Q: How does a binder grip a surface where greasy side chains and exposed backbone lie between acidic residues? That is the problem posed by this site on acyl carrier protein from Burkholderiaceae.

The target sequence: MAAPSFVYTISCVAKTLGEPEDWLDELASMNLEPEDGCLGIIDDLDVRAEQLVSITAFTDSGIEALKELVAEVKRQSGGTGSAG

The starting minibinder, 94 residues long: SARRRLLMAIELQFMDIVKYLRKEIGEEAYERIRRRAERILERLRAAPEASEELMDELEELLEELLREAGGNPIAIRFLKQFLALKEIYLRLPN

Folding the sequences together gives this model.
């Protein structure tokens, strides 16, 4: 339990952070790497081969990296104050 | 085709987990495993029909990766995904 052994889908992370899923997915794909804890997974293996899709998922460290990225982007856009 | 689409998914999953474990296994193991994986995947893309032999080679490489990573739980999840994808791949019509 103490060690992370799980990944969370982009959908789950977006709900947790209260941010739009499409925006977070774009932000993560442009700025995070698998080494950061941002990975593609197959969420449903019971579908036909033609319907297999990779979705973005995060480890605990990937969520932390994404949170930091979100905060940085909001600081740059003036959404939450200014550099200071 | 369905087989080509499935190979793309397999390649993405495999290379993601290799990159994810890079720091855990170290640069020497990472480069060795990455180069071997790329060669196997290239042969799979070029193969005129499904190749159980090449999929077995890829599975062996994933098992080596897991040994280098000390049984990392996320890597174990990816092994389960790979085995499921391999089964689908071998059952697809030509």
């Amino acid at each position: 339990m103490a060690a992370p052994s799980f990944v969370y889908t982009i959908s789950c992370v977006a709900k947790t952070l209260g941010e739009p899923e499409d925006w977070l997915d774009e932000l993560a794909s442009m700025n995070l790497e698998p080494e950061d804890g941002c990975l593609g997974i197959i969420d449903d293996l019971d579908v036909r081969a033609e319907q297999l899709v990779s979705i973005t998922a995060f480890t605990d460290s990937g969520i932390e990296a994404l949170k930091e990225l979100v905060a940085e982007v909001k600081r740059q856009s003036g959404g939450t104050g200014s550099a200071g | 085709s369905a087989r080509r689409r499935l190979l793309m998914a397999i390649e993405l999953q495999f290379m993601d987990i290799v990159k994810y474990l890079r720091k855990e296994i170290g640069e020497e193991a990472y480069e060795r495993i990455r180069r071997r994986a790329e060669r196997i995947l290239e042969r799979l893309r070029a193969a005129p029909e499904a190749s159980e032999e090449l999929m077995d080679e890829l599975e062996e490489l994933l098992e080596e990766l897991l040994r280098e990573a000390g049984g990392n739980p996320i890597a174990i999840r990816f092994l389960k995904q790979f085995l499921a994808l391999k089964e689908i791949y071998l059952r697809l019509p030509n």

A: It lays its first and fourth helices against the site, offering both nonpolar and polar side chains. All structures and outcomes here are computed predictions, and none is an experimental measurement. Each step is compared with the reference, the best design so far.

Q: What happens with arginine in place of the binder's Lys19, which rests on target Pro34 from the first helix?

A: The substitution is predicted to be damaging, so lysine stays. The variant has no reliable pose, leaving no contacts to explain the result.

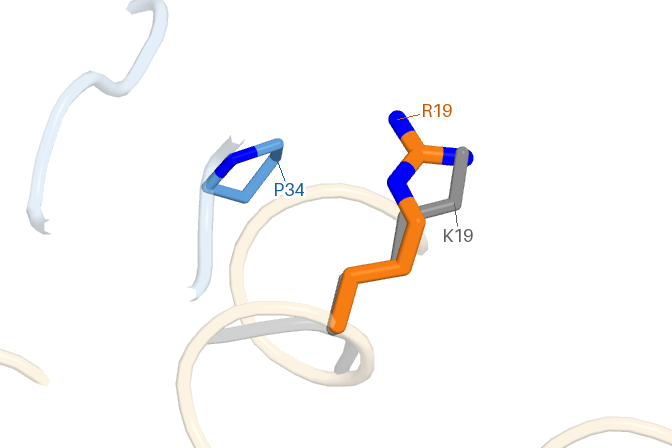
Arginine in place of Lys19 near target Pro34, with the old side chain gray, the new one orange and the target blue. The close-ups each come from a single predicted structure, whose polar contacts are dashed; the text counts only contacts that most of the models share.

Q: Binder Tyr20 lies across target Pro34, Gly37, Leu39 and Thr59. What about glutamine in its place?

A: The calculation disfavors it and cannot place the binder with confidence. Glutamine probably cannot cover this patch as a broad ring does.

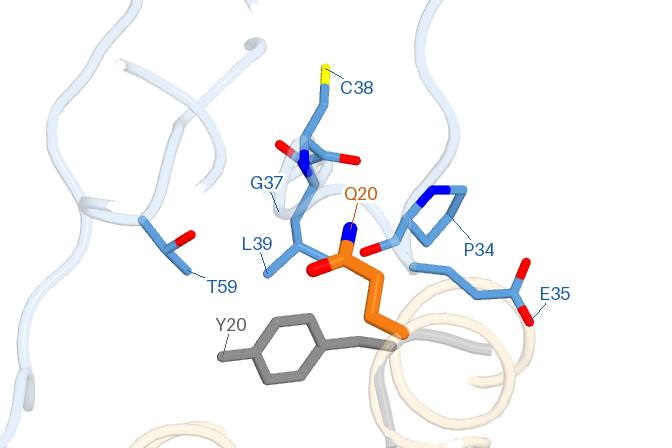
Glutamine in place of Tyr20, overlaid on the earlier pose near target Pro34, Gly37, Leu39 and Thr59.

Q: And alanine in place of Arg5, which leans on target Glu50 and hydrogen-bonds to its backbone?

A: That is predicted to be tolerated, without gain, so the reference stands. Alanine makes no lasting contact, suggesting that the arginine's hold matters little here.

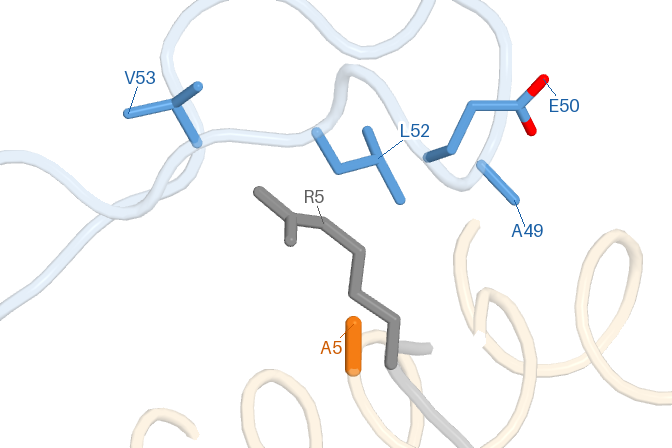
Alanine in place of Arg5, near target Glu50 and Leu52.

Q: Binder Asp16 touches target Pro34 and Leu39 and hydrogen-bonds to the Gly40 backbone, while binder Phe78 meets target Leu39 and Ile41. What about leucine in place of Asp16 and methionine in place of Phe78?

A: The pair is disfavored, and no dependable pose emerges. Leucine's side chain cannot hydrogen-bond and methionine lacks the ring, so either could be responsible.

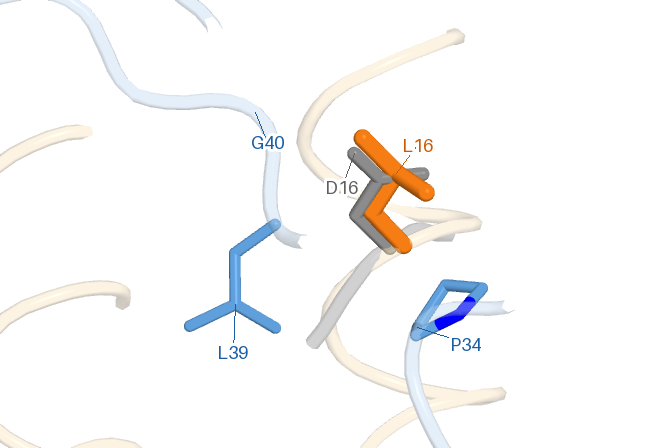
Leucine in place of Asp16, near target Pro34, Leu39 and Gly40.

Q: Suppose asparagine goes in place of Gln13, which touches target Ile41 and Ile42, and serine in place of Gln81, which hydrogen-bonds to that Ile42's backbone?

A: Together they are predicted to be damaging. The pose becomes uncertain; shorter side chains may fail to reach the target, though their effects cannot be separated.

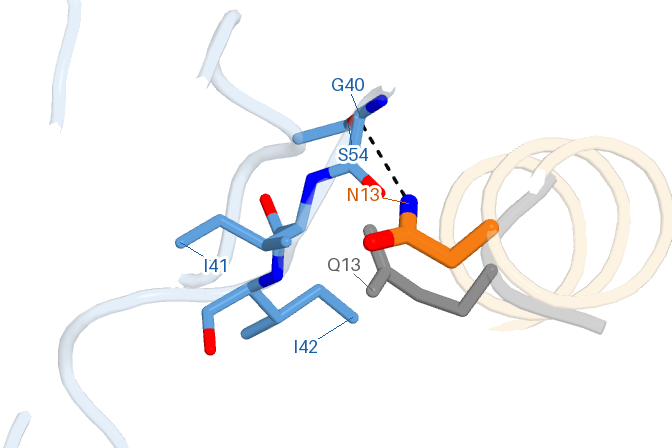
Asparagine in place of Gln13, near target Ile41 and Ile42.

Q: What of serine in place of Ala9, which grazes target Ile42, with isoleucine in place of Ala84, which sits against target Leu45?

A: This step is disfavored by the calculation, with no trustworthy pose. Added polarity at binder position 9 or crowding at 84 could be the cause.

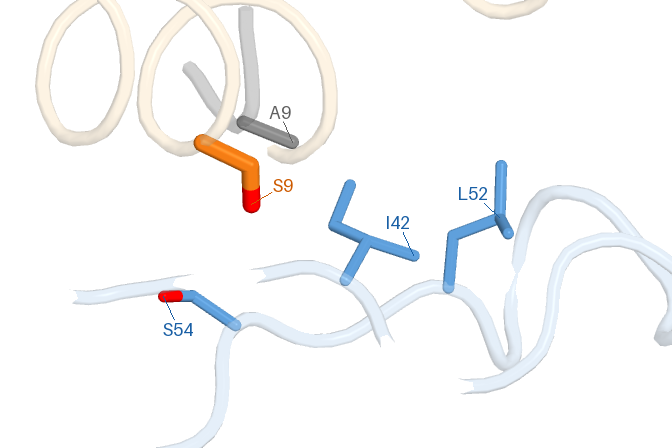
Serine in place of Ala9, near target Ile42, Leu52 and Ser54.

Q: Binder Tyr20 and Ile74 both touch target Thr59. What about methionine in place of Tyr20 and tyrosine in place of Ile74?

A: The combination is predicted to be damaging, so the starting design remains the reference. Its pose is unreliable, perhaps from losing one ring, accommodating another, or both.

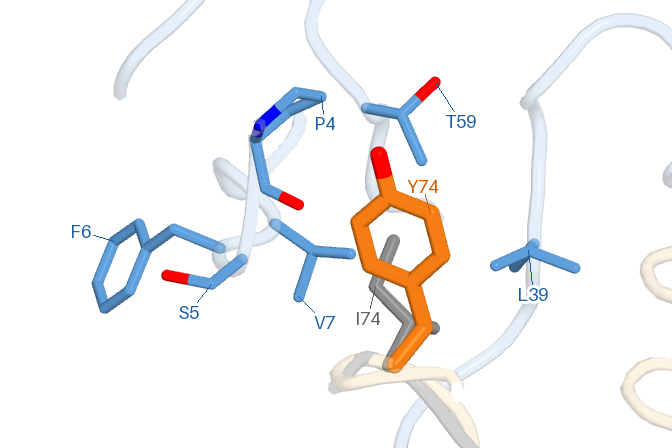
Tyrosine in place of Ile74, overlaid on the earlier pose near target Phe6, Val7 and Thr59.

Q: And phenylalanine in place of Arg77, which meets target Val7 from the fourth helix?

A: It is strongly favored by the calculation and enters the reference. The ring keeps target Val7 and also reaches Ile41. These nonpolar side chains probably suit an aromatic neighbor much better than a charged one.

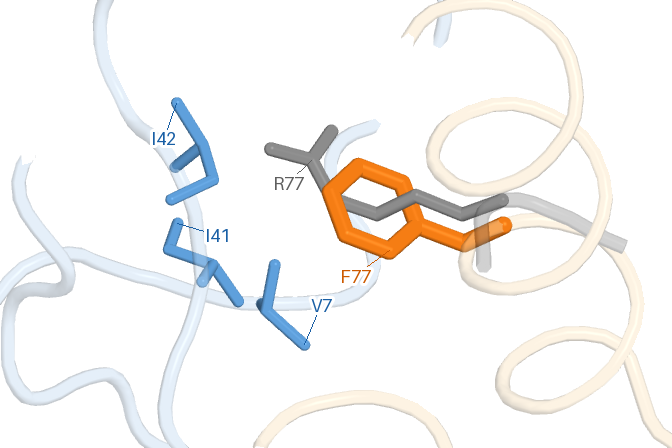
Phenylalanine in place of Arg77, near target Val7, Ile41 and Ile42.

Q: What about asparagine in place of Gln81, the hydrogen-bond partner of the target's Ile42 backbone?

A: That is predicted to be severely damaging, and glutamine stays. Asparagine only brushes target Ile42 and Leu45. It carries the same amide but is one carbon shorter, apparently too short to make the bond.

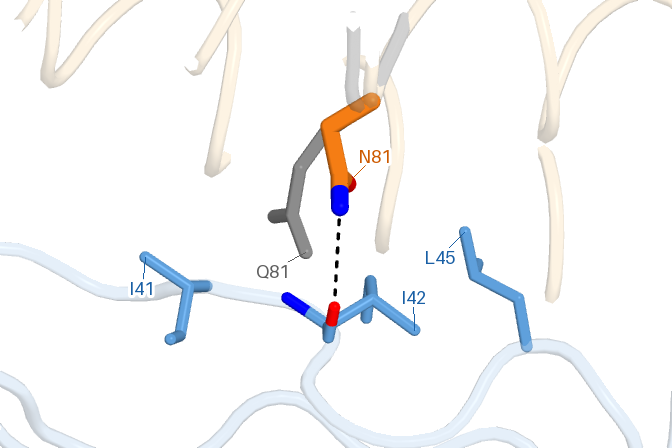
Asparagine in place of Gln81, near target Ile42 and Leu45.

Q: How does glutamine fare in place of Asp16, which lies on target Pro34 and Leu39 and bonds to the Gly40 backbone?

A: The calculation strongly disfavors it. Glutamine keeps those contacts, and binder Gln13 gains a bond to the same backbone. However, binder Tyr20 loses target Gly37, and binder Phe77 loses target Val7. The longer side chain may shift the binder's seating, though the contacts hardly explain so large a penalty.

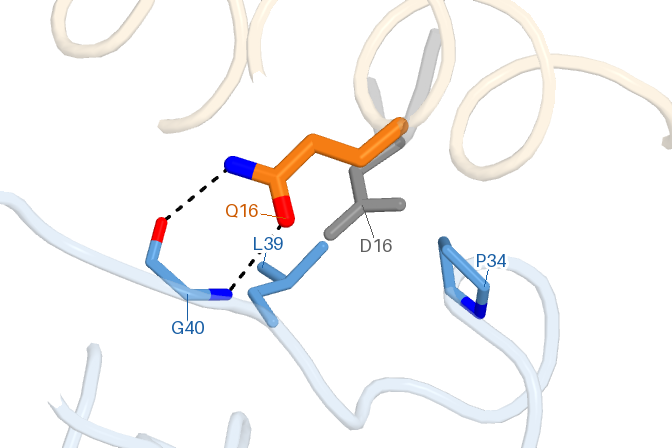
Glutamine in place of Asp16, near target Pro34, Leu39 and Gly40.

Q: Consider valine in place of Leu6 and lysine in place of Leu12. These leucines only skim target Leu52 and Ser54, respectively.

A: The pair is predicted to be advantageous, and both are carried forward. Valine lightly touches target Ala49 and Leu52, and lysine grazes target Gly40. Such faint contacts do not explain the gain, and neither substitution can be credited alone.

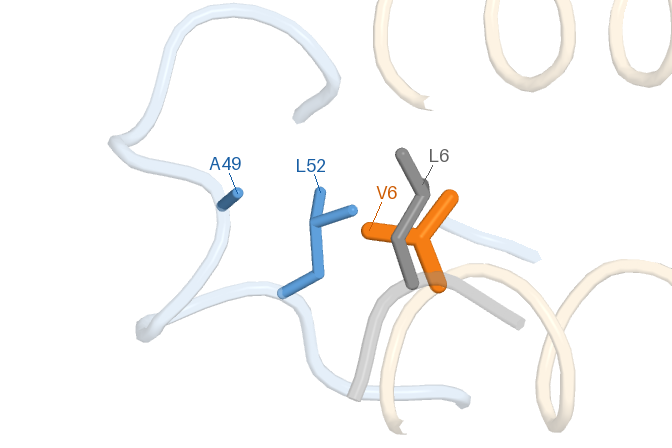
Valine in place of Leu6, near target Ala49 and Leu52.

Q: What about tyrosine in place of Ile74 by itself? The isoleucine now rests on target Phe6 and Thr59.

A: It is heavily disfavored, so isoleucine remains. Tyrosine touches target Ser5, Phe6, Val7 and Thr59 and hydrogen-bonds to the Asp60 backbone, while binder Val6 gains target Ala49. But binder Pro73, Phe78 and Leu85 lose target Phe6, Ile41 and Leu45, respectively. The bulky ring seems to win local contacts by displacing the fourth helix.

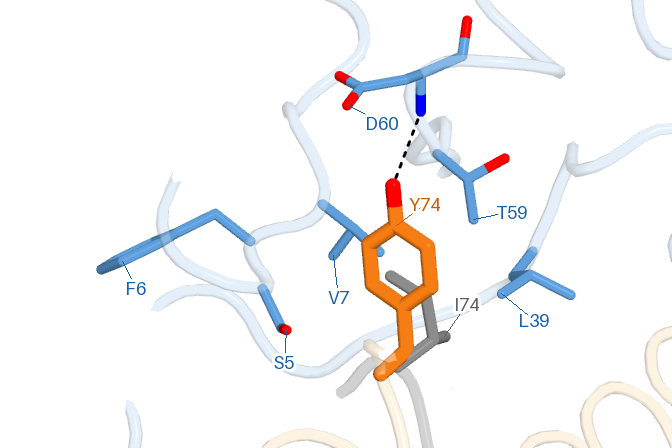
Tyrosine in place of Ile74, near target Phe6, Thr59 and Asp60.

Q: And lysine in place of Ala2, which sits against target Ala49 and Glu50?

A: This is predicted to be damaging and is not kept. Lysine forms a salt bridge with target Glu50 but gives up Ala49. An exposed charge pair may be worth little, since water competes for both partners.

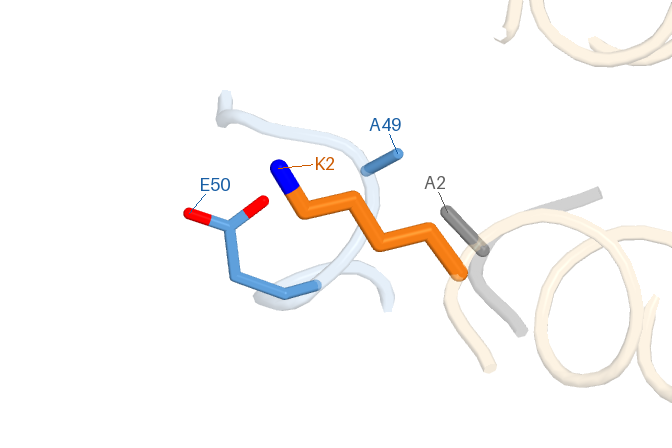
Lysine in place of Ala2, near target Ala49 and Glu50.

Q: Binder Ala9 scarcely reaches target Ile42. What does isoleucine do in its place?

A: The calculation favors it, making this the new reference. Isoleucine settles against target Ile42 and Leu52, although binder Leu85 loses target Leu45. The larger nonpolar side chain probably fills space that alanine leaves empty.

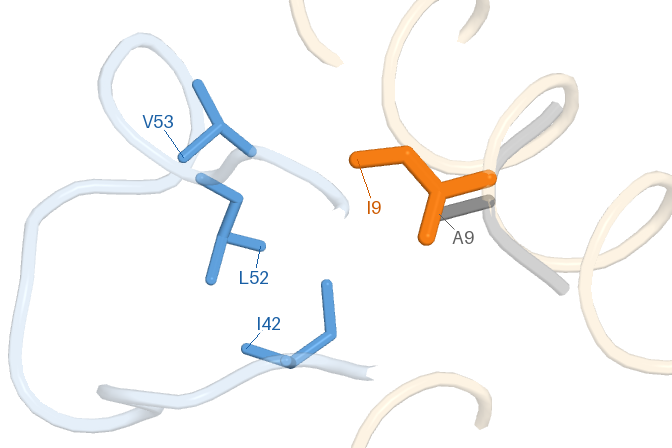
Isoleucine in place of Ala9, near target Ile42 and Leu52.

Q: What about histidine in place of Arg22, which forms a salt bridge with target Glu35?

A: The predicted effect is neutral, and arginine stays. Histidine has no stable contact with the target, so the bridge appears dispensable.

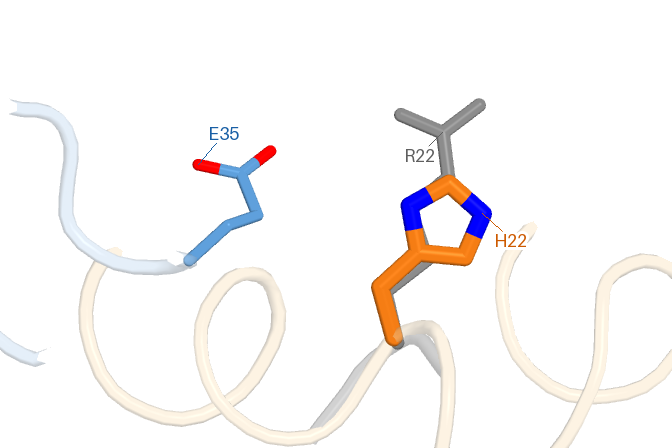
Histidine in place of Arg22, near target Glu35.

Q: And glutamate in place of Ala2, which now touches target Glu50?

A: It is predicted to be tolerated, leaving the reference unchanged. Glutamate lies against target Glu50 despite their like charges. Binder Arg5 gains a bond to the target's Ala49 backbone and binder Leu85 regains target Leu45, possibly offsetting any repulsion.

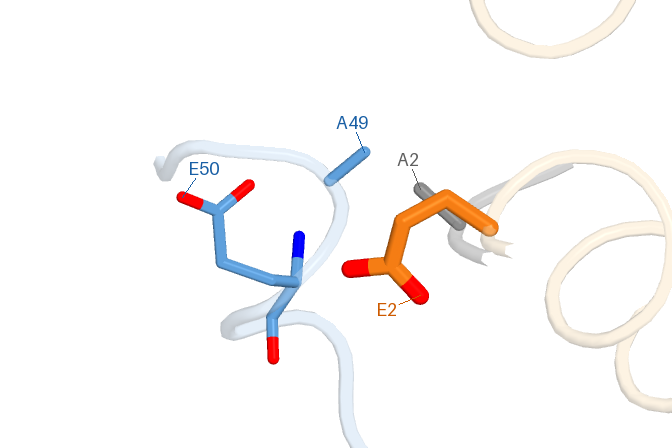
Glutamate in place of Ala2, near target Ala49 and Glu50.

Q: How about isoleucine in place of Lys19, on target Pro34?

A: The calculation finds little difference, so lysine is retained. Isoleucine touches target Pro34 and Glu35, suggesting that this position needs no positive charge.

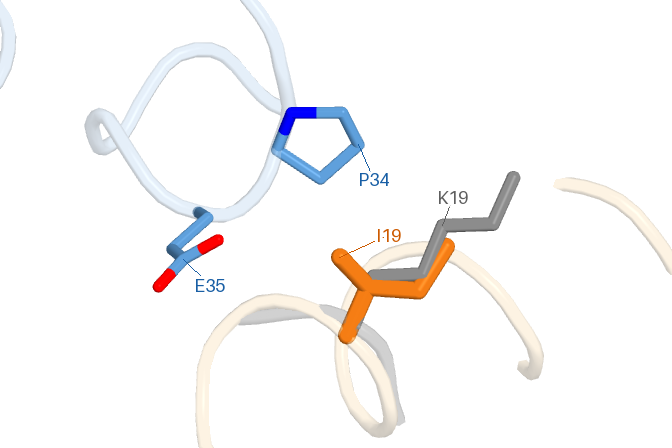
Isoleucine in place of Lys19, near target Pro34 and Glu35.

Q: Binder Arg5 now bonds to the backbones of target Glu50 and Leu52, and binder Val6 brushes target Ala49 and Leu52. What about tyrosine in place of Arg5 with phenylalanine in place of Val6?

A: The pair is disfavored and is not carried forward. Tyrosine touches target Leu52 and keeps that bond, but loses Glu50. Phenylalanine presses on target Ala49 and Leu52, and binder Arg22 gains packing against target Glu35. Meanwhile binder Ile9 and Ile88 lose target Leu52, so the rings may be displacing useful contacts.

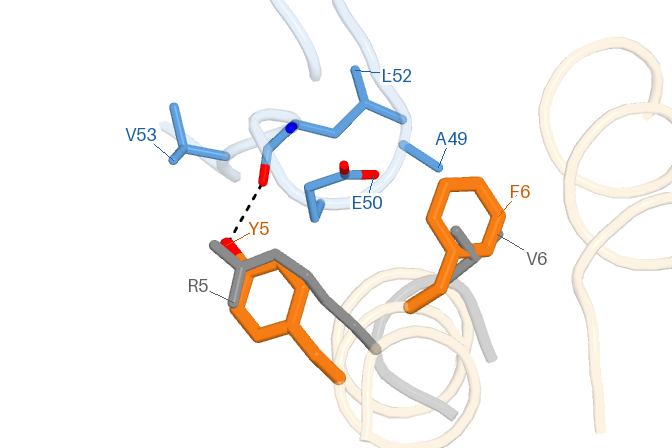
Tyrosine in place of Arg5 and phenylalanine in place of Val6, near target Ala49, Glu50 and Leu52.

Q: In this reference, what does arginine do in place of Lys19, which still touches target Pro34?

A: Here it is predicted to be tolerated, and the reference stands. Arginine touches target Pro34 and Glu35 and forms salt bridges with Glu33 and Glu35, to no net benefit. The same substitution is disfavored in the starting design, so its effect seems to depend on the surrounding interface.

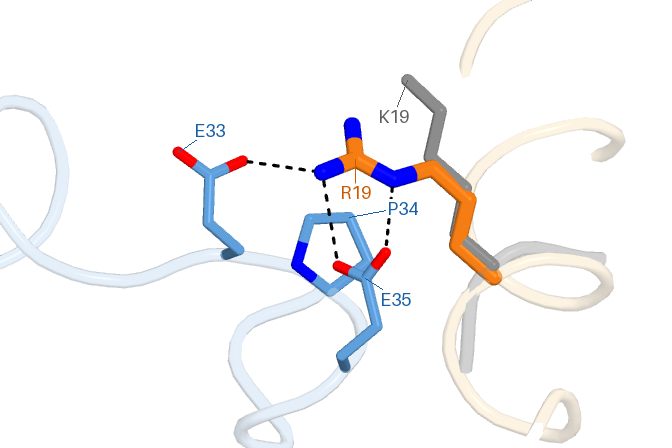
Arginine in place of Lys19, near target Glu33, Pro34 and Glu35.

Q: Which design ranks highest overall?

A: The one with valine in place of Leu6, isoleucine in place of Ala9, lysine in place of Leu12 and phenylalanine in place of Arg77. It is strongly favored over the start, and its interface is confidently predicted.

Its sequence: SARRRVLMIIEKQFMDIVKYLRKEIGEEAYERIRRRAERILERLRAAPEASEELMDELEELLEELLREAGGNPIAIFFLKQFLALKEIYLRLPN

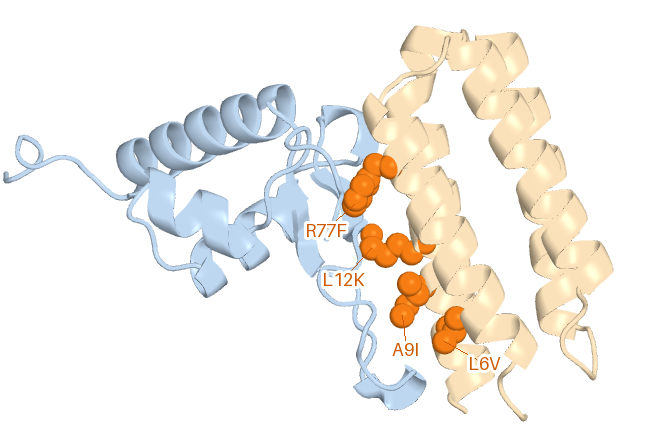
The whole final complex, with the target pale blue, the binder pale orange and side chains that differ from the start as orange spheres.

Q: What does this target want from a binder?

A: The predictions favor nonpolar cover for target Leu39, Ile41, Ile42 and Leu52. On the binder, that means an aromatic ring at 77 and a branched nonpolar side chain at 9, with Tyr20 spanning the patch around target Leu39. Binder Phe78 shares in this packing, though no step isolates it, and Val6 and Lys12 are supported only as a pair.

They also favor polar side chains of matching length against the target's backbone: binder Asp16 for target Gly40, and binder Gln81 for target Ile42.

They disfavor shortening binder Gln81, putting glutamine at 16 or 20, and adding rings at 74 or at 5 and 6 together. Salt bridges from binder positions 2, 19 and 22 bring no predicted advantage, and extra contacts tend to fare poorly when they unseat several existing ones.